# Nanobody replacements against a COX assembly mitochondrial protein

Target, COX assembly mitochondrial protein from Agaricomycetes: MSSLSALSRREEDNLLKAVKAKALKECDPLVKAFADCMSGRLVSAAWACKENLRAVEGCLIQYTGPEPMELARAEYLRLRNQQQEAKLQALDASK

Starting nanobody binder, numbered sequentially along the chain: QVQLVESGGGMVQPGGSLRLSCAASGFTSVALFMSWVRRAPGKGPEWVSTIIGGSGSTYYADSVKGRFTISRDNAKNTLYLQMNSLKPEDTALYYCARLDFSFDTYRAFLHWGQGTQVTVSS

Here is the predicted structure of the unmutated complex.
């Protein structure tokens, strides 16, 4: 029986993968804006696009920083626990 | 060491086709996007196309829309540019660019390859 208070290594990897995928999807417009800013520019223009780059970084942190990760982890545990309780109740009712 | 290596350039007649490749190696980060940028003789850099790491959405400069197709193979960590209906004005050194994000440091880094030459001439 898995621990109700902790994620396995595989669950942790799956959660991280899902959070990263969501972050990339949600921050997509900012990534595009940075890419557009960099297009057609000389090497010196990289600093001119610095604010767009910081916006990308700021967006991604909102999904993948320490605090958002702890909230995501807690929600995963709640859903897993609810699913396990539903399975146990269904098994008990079938007796 | 991280590395981007472009290939597939060459000489082709107008109306011809080429497929460029950009092989990425040594990266432990995730790519936010990958792009093609070209520099024609006597001109500055021109953005050509971008594919976004998350959505896979593709974006094209007006000058290449309908003729060029950007794609990637994540298993091979390789970016492609299929160039059709090539014109003399497409003659340029084509660079691969990759924006990476570290989930450990929360910083993004832009990497460039060395470029591959495409020449469209009669």
């Amino acid at each position: 029986m898995s621990s109700l208070s902790a994620l396995s290594r595989r669950e942790e990897d799956n959660l991280l993968k899902a959070v990263k995928a969501k972050a990339l999807k949600e921050c997509d417009p900012l990534v595009k804006a940075f890419a557009d800013c960099m297009s057609g520019r000389l090497v010196s223009a990289a600093w001119a696009c610095k604010e767009n780059l910081r916006a990308v970084e700021g967006c991604l942190i909102q999904y993948t920083g320490p605090e958002p990760m702890e909230l995501a982890r807690a929600e995963y545990l709640r859903l897993r626990n609810q699913q396990q309780e539903a399975k146990l109740q269904a098994l008990d009712a079938s007796k | 060491q991280v590395q981007l290596v472009e290939s597939g350039g060459g000489m082709v007649q107008p109306g011809g086709s080429l497929r460029l490749s950009c092989a990425a190696s040594g990266f432990t980060s995730v790519a936010l996007f990958m792009s093609w940028v070209r520099r024609a003789p006597g001109k500055g850099p021109e953005w050509v196309s971008t594919i976004i790491g998350g959505s896979g959405s593709t974006y094209y400069a007006d000058s290449v829309k309908g003729r060029f197709t950007i794609s990637r193979d994540n298993a091979k960590n390789t970016l492609y540019l299929q160039m059709n209906s090539l014109k003399p004005e497409d003659t340029a050194l084509y660079y691969c660019a990759r924006l990476d994000f570290s989930f450990d440091t929360y910083r993004a880094f832009l990497h460039w390859g060395q470029g591959t030459q495409v020449t469209v001439s009669s």

All structures and changes in binding described here are computed predictions, not measurements.

## The binder's loops and the target's helices

Candidate 1: What do the binder replacements Leu32Lys in CDR1 and Tyr106Pro in CDR3 do?

Result: Predicted binding is far weaker, so the starting design remains the incumbent. There, Leu32 rests against target Val31 and Leu60, and Tyr106 against target Ile61 and Gly65. The candidate cannot be placed reliably on the target. A charge in a nonpolar patch or a proline constraining the loop could be responsible.

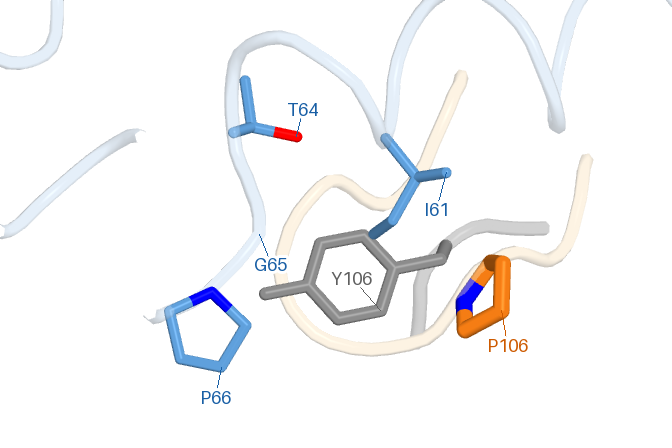
Tyr106Pro, with the old side chain gray, the new one orange, and target Ile61, Thr64, Gly65 and Pro66 blue. Throughout, dashed lines are the polar contacts of just the one model drawn; some don't hold up in repeat predictions, and the text doesn't count them.

Candidate 2: How do Gly54Val in CDR2 and Phe101Tyr in CDR3 fare?

Result: Predicted affinity is higher, and both replacements enter the incumbent. Val54 packs against target Leu24, which glycine only grazed, and binder Phe103 also reaches that leucine. Tyr101 keeps phenylalanine's contacts with target Glu57 and Leu60. Added nonpolar packing is a plausible cause, though neither replacement is tested alone.

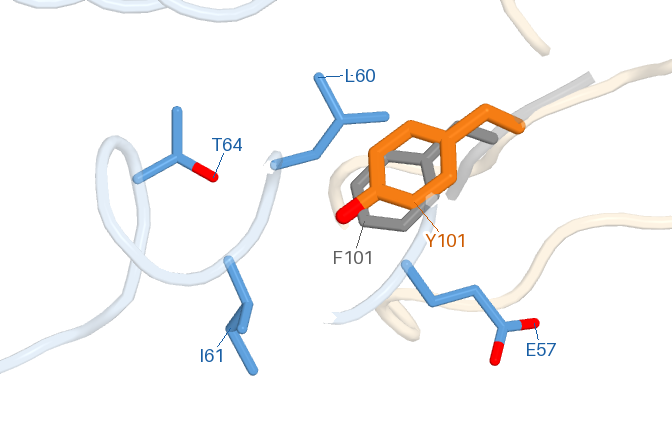
Phe101Tyr beside target Glu57, Leu60, Ile61 and Thr64.

Candidate 3: What follows from Phe33Tyr in CDR1 with Leu99Gly in CDR3?

Result: The pair is computed to be unfavorable. Tyr33 retains target Phe34 and Ala35 and adds Met38, but Gly99 gives up leucine's contacts with target Phe34 and Leu53. Binder Leu32 also loses target Leu60. The lost packing may outweigh the gains, which include binder Trp112 meeting target Arg41 and Leu42.

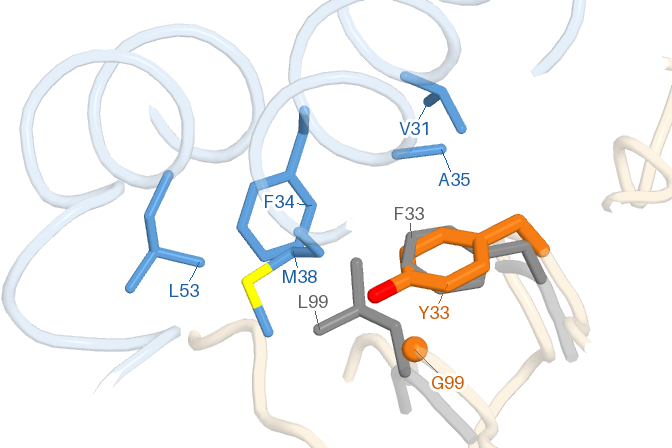
Phe33Tyr and Leu99Gly with target Val31, Phe34, Ala35, Met38 and Leu53.

Candidate 4: What happens with Val54Arg and Tyr101Phe?

Result: Predicted binding is about the same, and the incumbent stays. Arg54 still covers target Leu24 and extends to Lys25 and Asp28, although repulsion from that lysine may offset the extra contact. Phe101 touches the same residues as tyrosine.

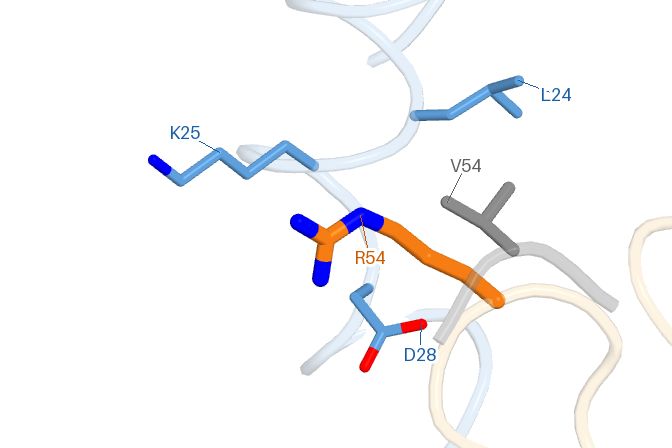
Val54Arg near target Leu24, Lys25 and Asp28.

## Around the target's Phe34, Glu57 and Leu60

Candidate 5: What is the effect of Ser35Ala in CDR1 with Tyr101Ser?

Result: The predicted effect is negative. Binder position 35 makes no lasting target contact either way. Tyr101 lay against target Glu57 and Leu60, whereas serine only brushes the leucine, suggesting that it is too small to cover this surface.

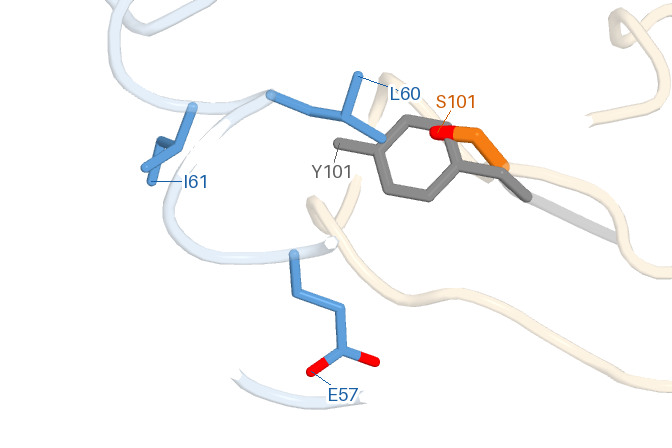
Tyr101Ser with target Glu57, Leu60 and Ile61.

Candidate 6: How do Leu32Ile and Tyr101Leu compare with the incumbent?

Result: Predicted affinity is much lower. Both original residues contact target Leu60, and Leu32 also meets target Val31. No reliable arrangement emerges for the candidate, so its contacts cannot explain the loss. Since both new residues are nonpolar, shape may matter here.

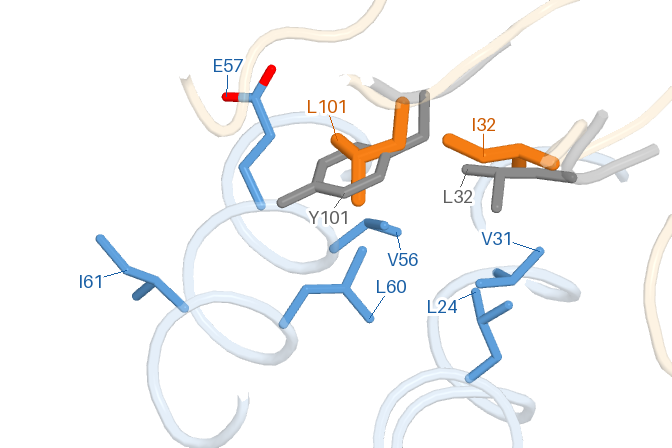
Leu32Ile and Tyr101Leu among target Leu24, Val31, Val56, Glu57, Leu60 and Ile61.

Candidate 7: What do Gly53Val in CDR2 and Ala108Thr in CDR3 do?

Result: Predicted binding is stronger, and this becomes the incumbent. Thr108 preserves alanine's packing with target Leu53 and Glu57 and its backbone hydrogen bond to that glutamate. Its hydroxyl adds a hydrogen bond to the same residue, whose carboxylate is a good acceptor. That may explain the gain, but Val53, despite lacking steady target contact, could help by shaping its loop.

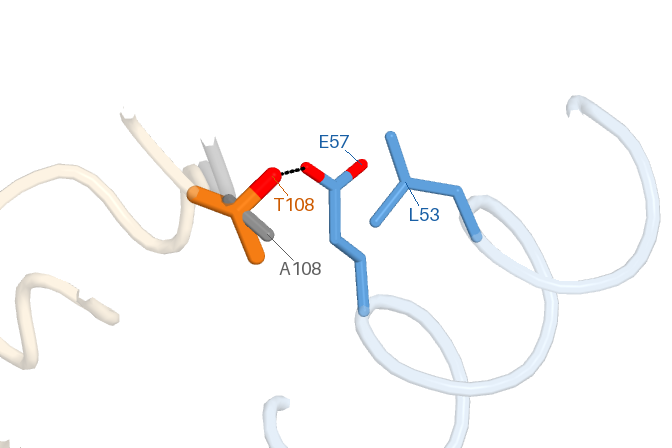
Ala108Thr beside target Leu53 and Glu57.

Candidate 8: What comes of Phe33Gly with Tyr101Phe?

Result: The combination is computed to be unfavorable. Gly33 loses the ring's contacts with target Phe34 and Ala35, while Phe101 keeps target Leu60 and adds Glu57. Binder Pro45, in the framework, loses its backbone hydrogen bond with target Val43. A gap left by glycine may unsettle the interface.

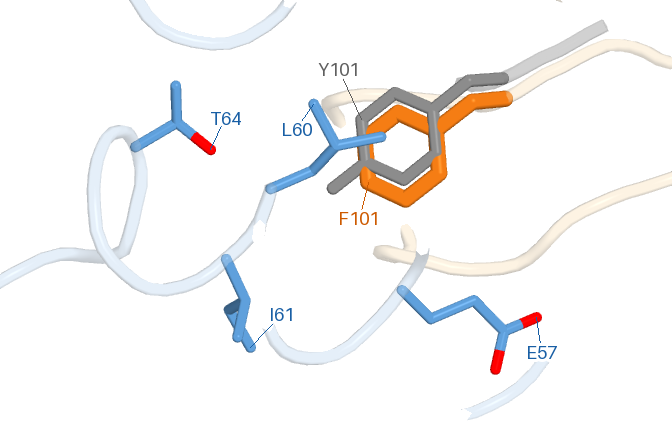
Tyr101Phe with target Glu57, Leu60, Ile61 and Thr64.

Candidate 9: How do Phe33Asn and Tyr101Thr fare?

Result: Predicted affinity is lower. Asn33 only skims target Val31 and Phe34, replacing firmer contact with target Phe34 and Ala35. Thr101 still meets target Leu60. Smaller polar residues probably suit these nonpolar surfaces less well.

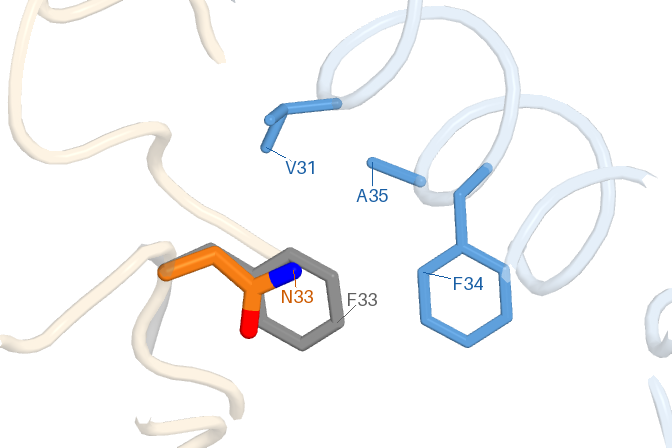
Phe33Asn near target Val31, Phe34 and Ala35.

Candidate 10: What happens with Val54Gly and Thr108Ala?

Result: Restoring these starting residues has a negative predicted effect. Gly54 loses target Leu24 and scarcely reaches Asp28, while Ala108 lacks the side-chain hydrogen bond to target Glu57. This supports the explanations for candidates 2 and 7 without separating the two positions.

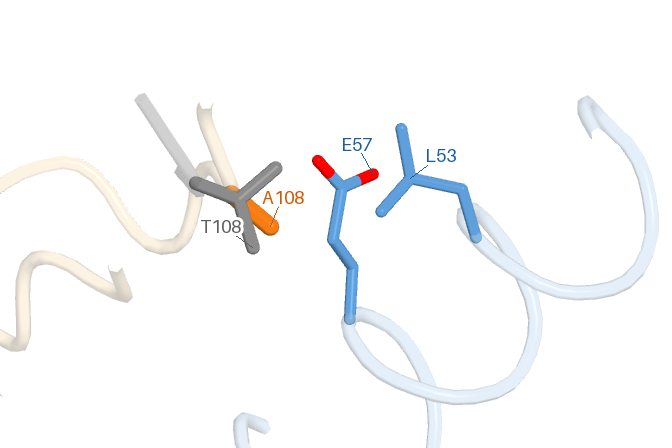
Thr108Ala beside target Leu53 and Glu57.

Candidate 11: What follows from Val53Trp with Tyr101Phe?

Result: Predicted binding is far weaker. Neither residue at binder position 53 holds a target contact, Phe101 adds target Glu57 to Leu60, and binder Val54 loses target Asp28. These shifts do not explain so large a drop. Because Tyr101Phe was tolerated in candidate 4, distortion of CDR2 by the bulky tryptophan is a reasonable suspicion.

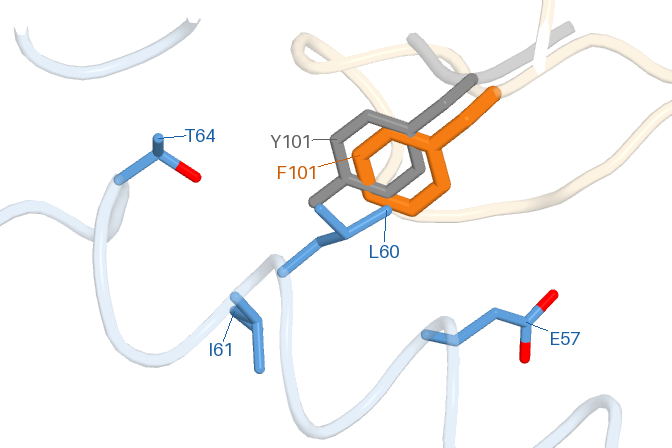
Tyr101Phe near target Glu57, Leu60, Ile61 and Thr64.

## CDR1, CDR2 and the target's Asp28–Asp36 stretch

Candidate 12: What is the effect of Leu32Thr with Ser55Tyr in CDR2?

Result: The pair is computed to be strongly unfavorable. Thr32 touches target Val31 instead of Leu60. Tyr55 leans against target Lys25 and Asp28 but forfeits serine's hydrogen bond to the aspartate. Framework backbone bonds to target Gly40, Arg41 and Val43 also disappear. Any of these losses could contribute.

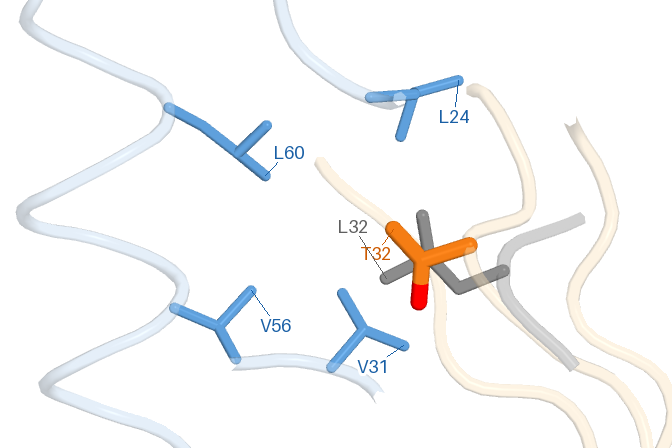
Leu32Thr with target Leu24, Val31, Val56 and Leu60.

Candidate 13: What do Tyr59Gln in CDR2 and Tyr101Leu do?

Result: Predicted affinity is essentially unchanged, so neither is kept. Gln59 trades packing against target Lys32, Ala35 and Asp36 for hydrogen bonds to target Asp36 and Ser39. Leu101 only grazes target Leu53 and Leu60, and the binder shifts position. The new polar contacts may balance the lost packing.

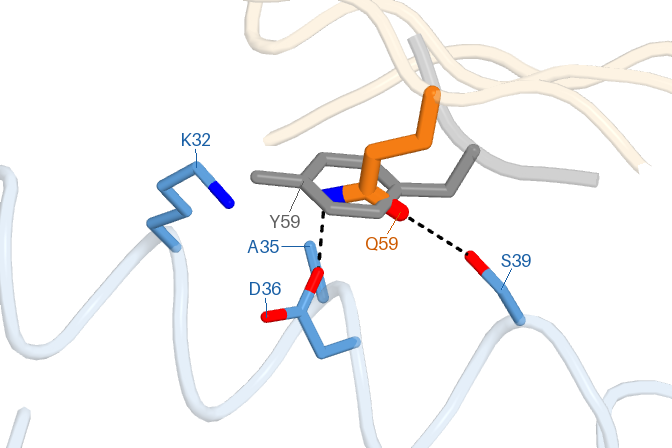
Tyr59Gln near target Lys32, Ala35, Asp36 and Ser39.

Candidate 14: How do Ser57Thr and Tyr59Phe, both in CDR2, fare?

Result: The predicted effect is neutral, leaving the incumbent in place. Thr57 meets target Lys32 more fully than serine did. Phe59 retains target Lys32, Ala35 and Asp36, suggesting that the tyrosine hydroxyl contributes little.

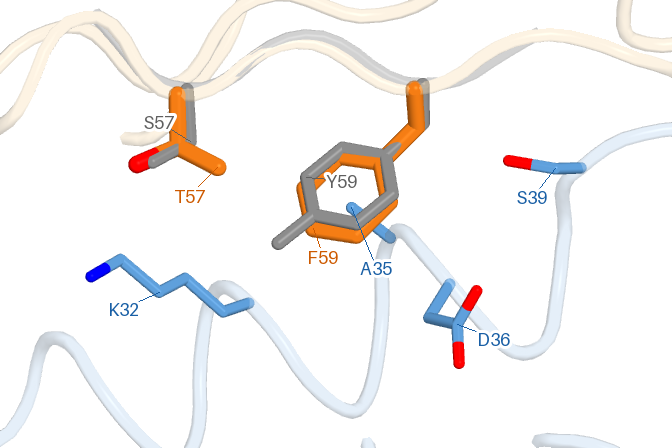
Tyr59Phe and Ser57Thr with target Lys32, Ala35, Asp36 and Ser39.

## CDR3 and the target's Ile61–Pro66 stretch

Candidate 15: What comes of Tyr106Phe with Arg107Lys?

Result: Predicted binding holds level, and the incumbent stays. Phe106 keeps target Ile61, Gly65 and Pro66 and adds Thr64. Lys107, like the incumbent's arginine, hardly reaches target Glu57. Preserving both ring and charge appears to disturb little.

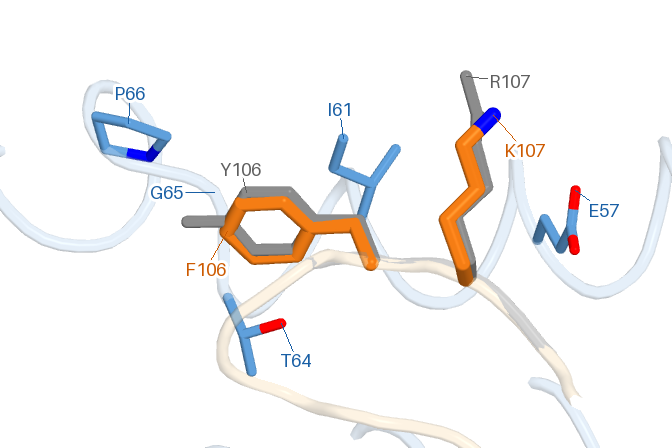
Tyr106Phe and Arg107Lys with target Glu57, Ile61, Thr64, Gly65 and Pro66.

Candidate 16: What happens with Phe33Val and Tyr106Gln?

Result: Predicted affinity is about the same, and neither is adopted. Val33 loses target Phe34 and Ala35 and merely brushes Val31, while Gln106 retains only target Ile61. New framework contacts with target Ser39, Gly40 and Val43 might compensate, but they also appeared in candidate 8, so contacts do not fully explain this tolerance.

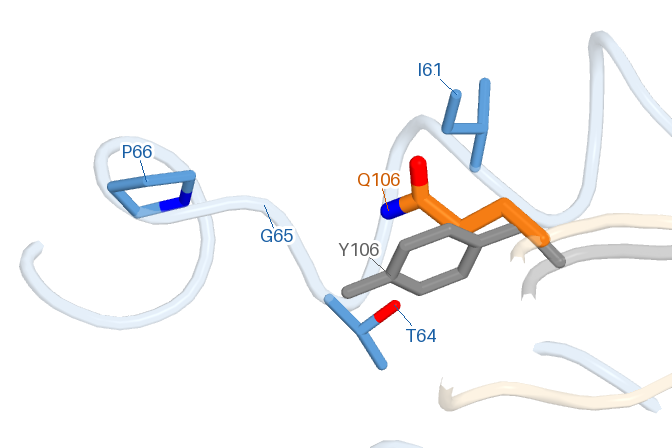
Tyr106Gln near target Ile61, Thr64, Gly65 and Pro66.

## The whole interface

The best design is candidate 7, carrying Gly53Val, Gly54Val, Phe101Tyr and Ala108Thr. Its predicted binding is far stronger than the starting design's, and its interface is modelled with moderate confidence.

Final sequence: QVQLVESGGGMVQPGGSLRLSCAASGFTSVALFMSWVRRAPGKGPEWVSTIIVVSGSTYYADSVKGRFTISRDNAKNTLYLQMNSLKPEDTALYYCARLDYSFDTYRTFLHWGQGTQVTVSS

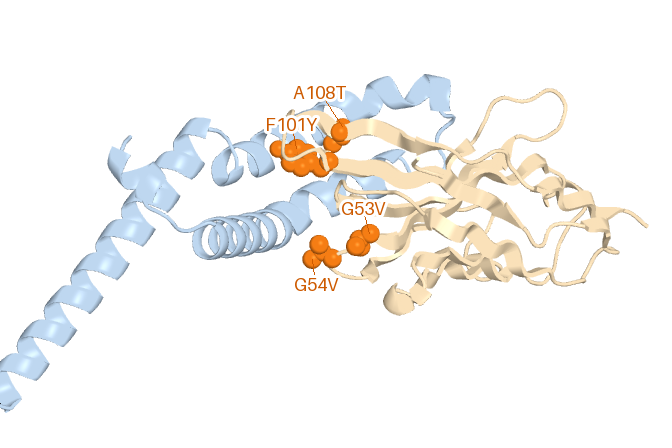
The final complex, with the target pale blue, the binder pale orange and side chains that differ from the start as orange spheres.

Because replacements come in pairs, preferences at single positions are inferences. The predictions favor covering the target's nonpolar helical surface: binder Leu32 and an aromatic residue at 101 against target Leu60, binder Leu99 against target Phe34, and a side chain such as Val54 against target Leu24. They also favor small hydroxyl-bearing residues at acidic sites, with binder Ser55 bonding to target Asp28 and binder Thr108 to target Glu57. The framework's Pro45 and Trp47 add backbone hydrogen bonds.

Binder position 33 appears to prefer a nonpolar side chain, not necessarily a ring, while 57, 59, 106 and 107 tolerate some variation. The predictions argue against replacing Leu32, and against glycine at 33, 54 or 99, bulky aromatics at 53 or 55, small polar residues at 101, and proline at 106.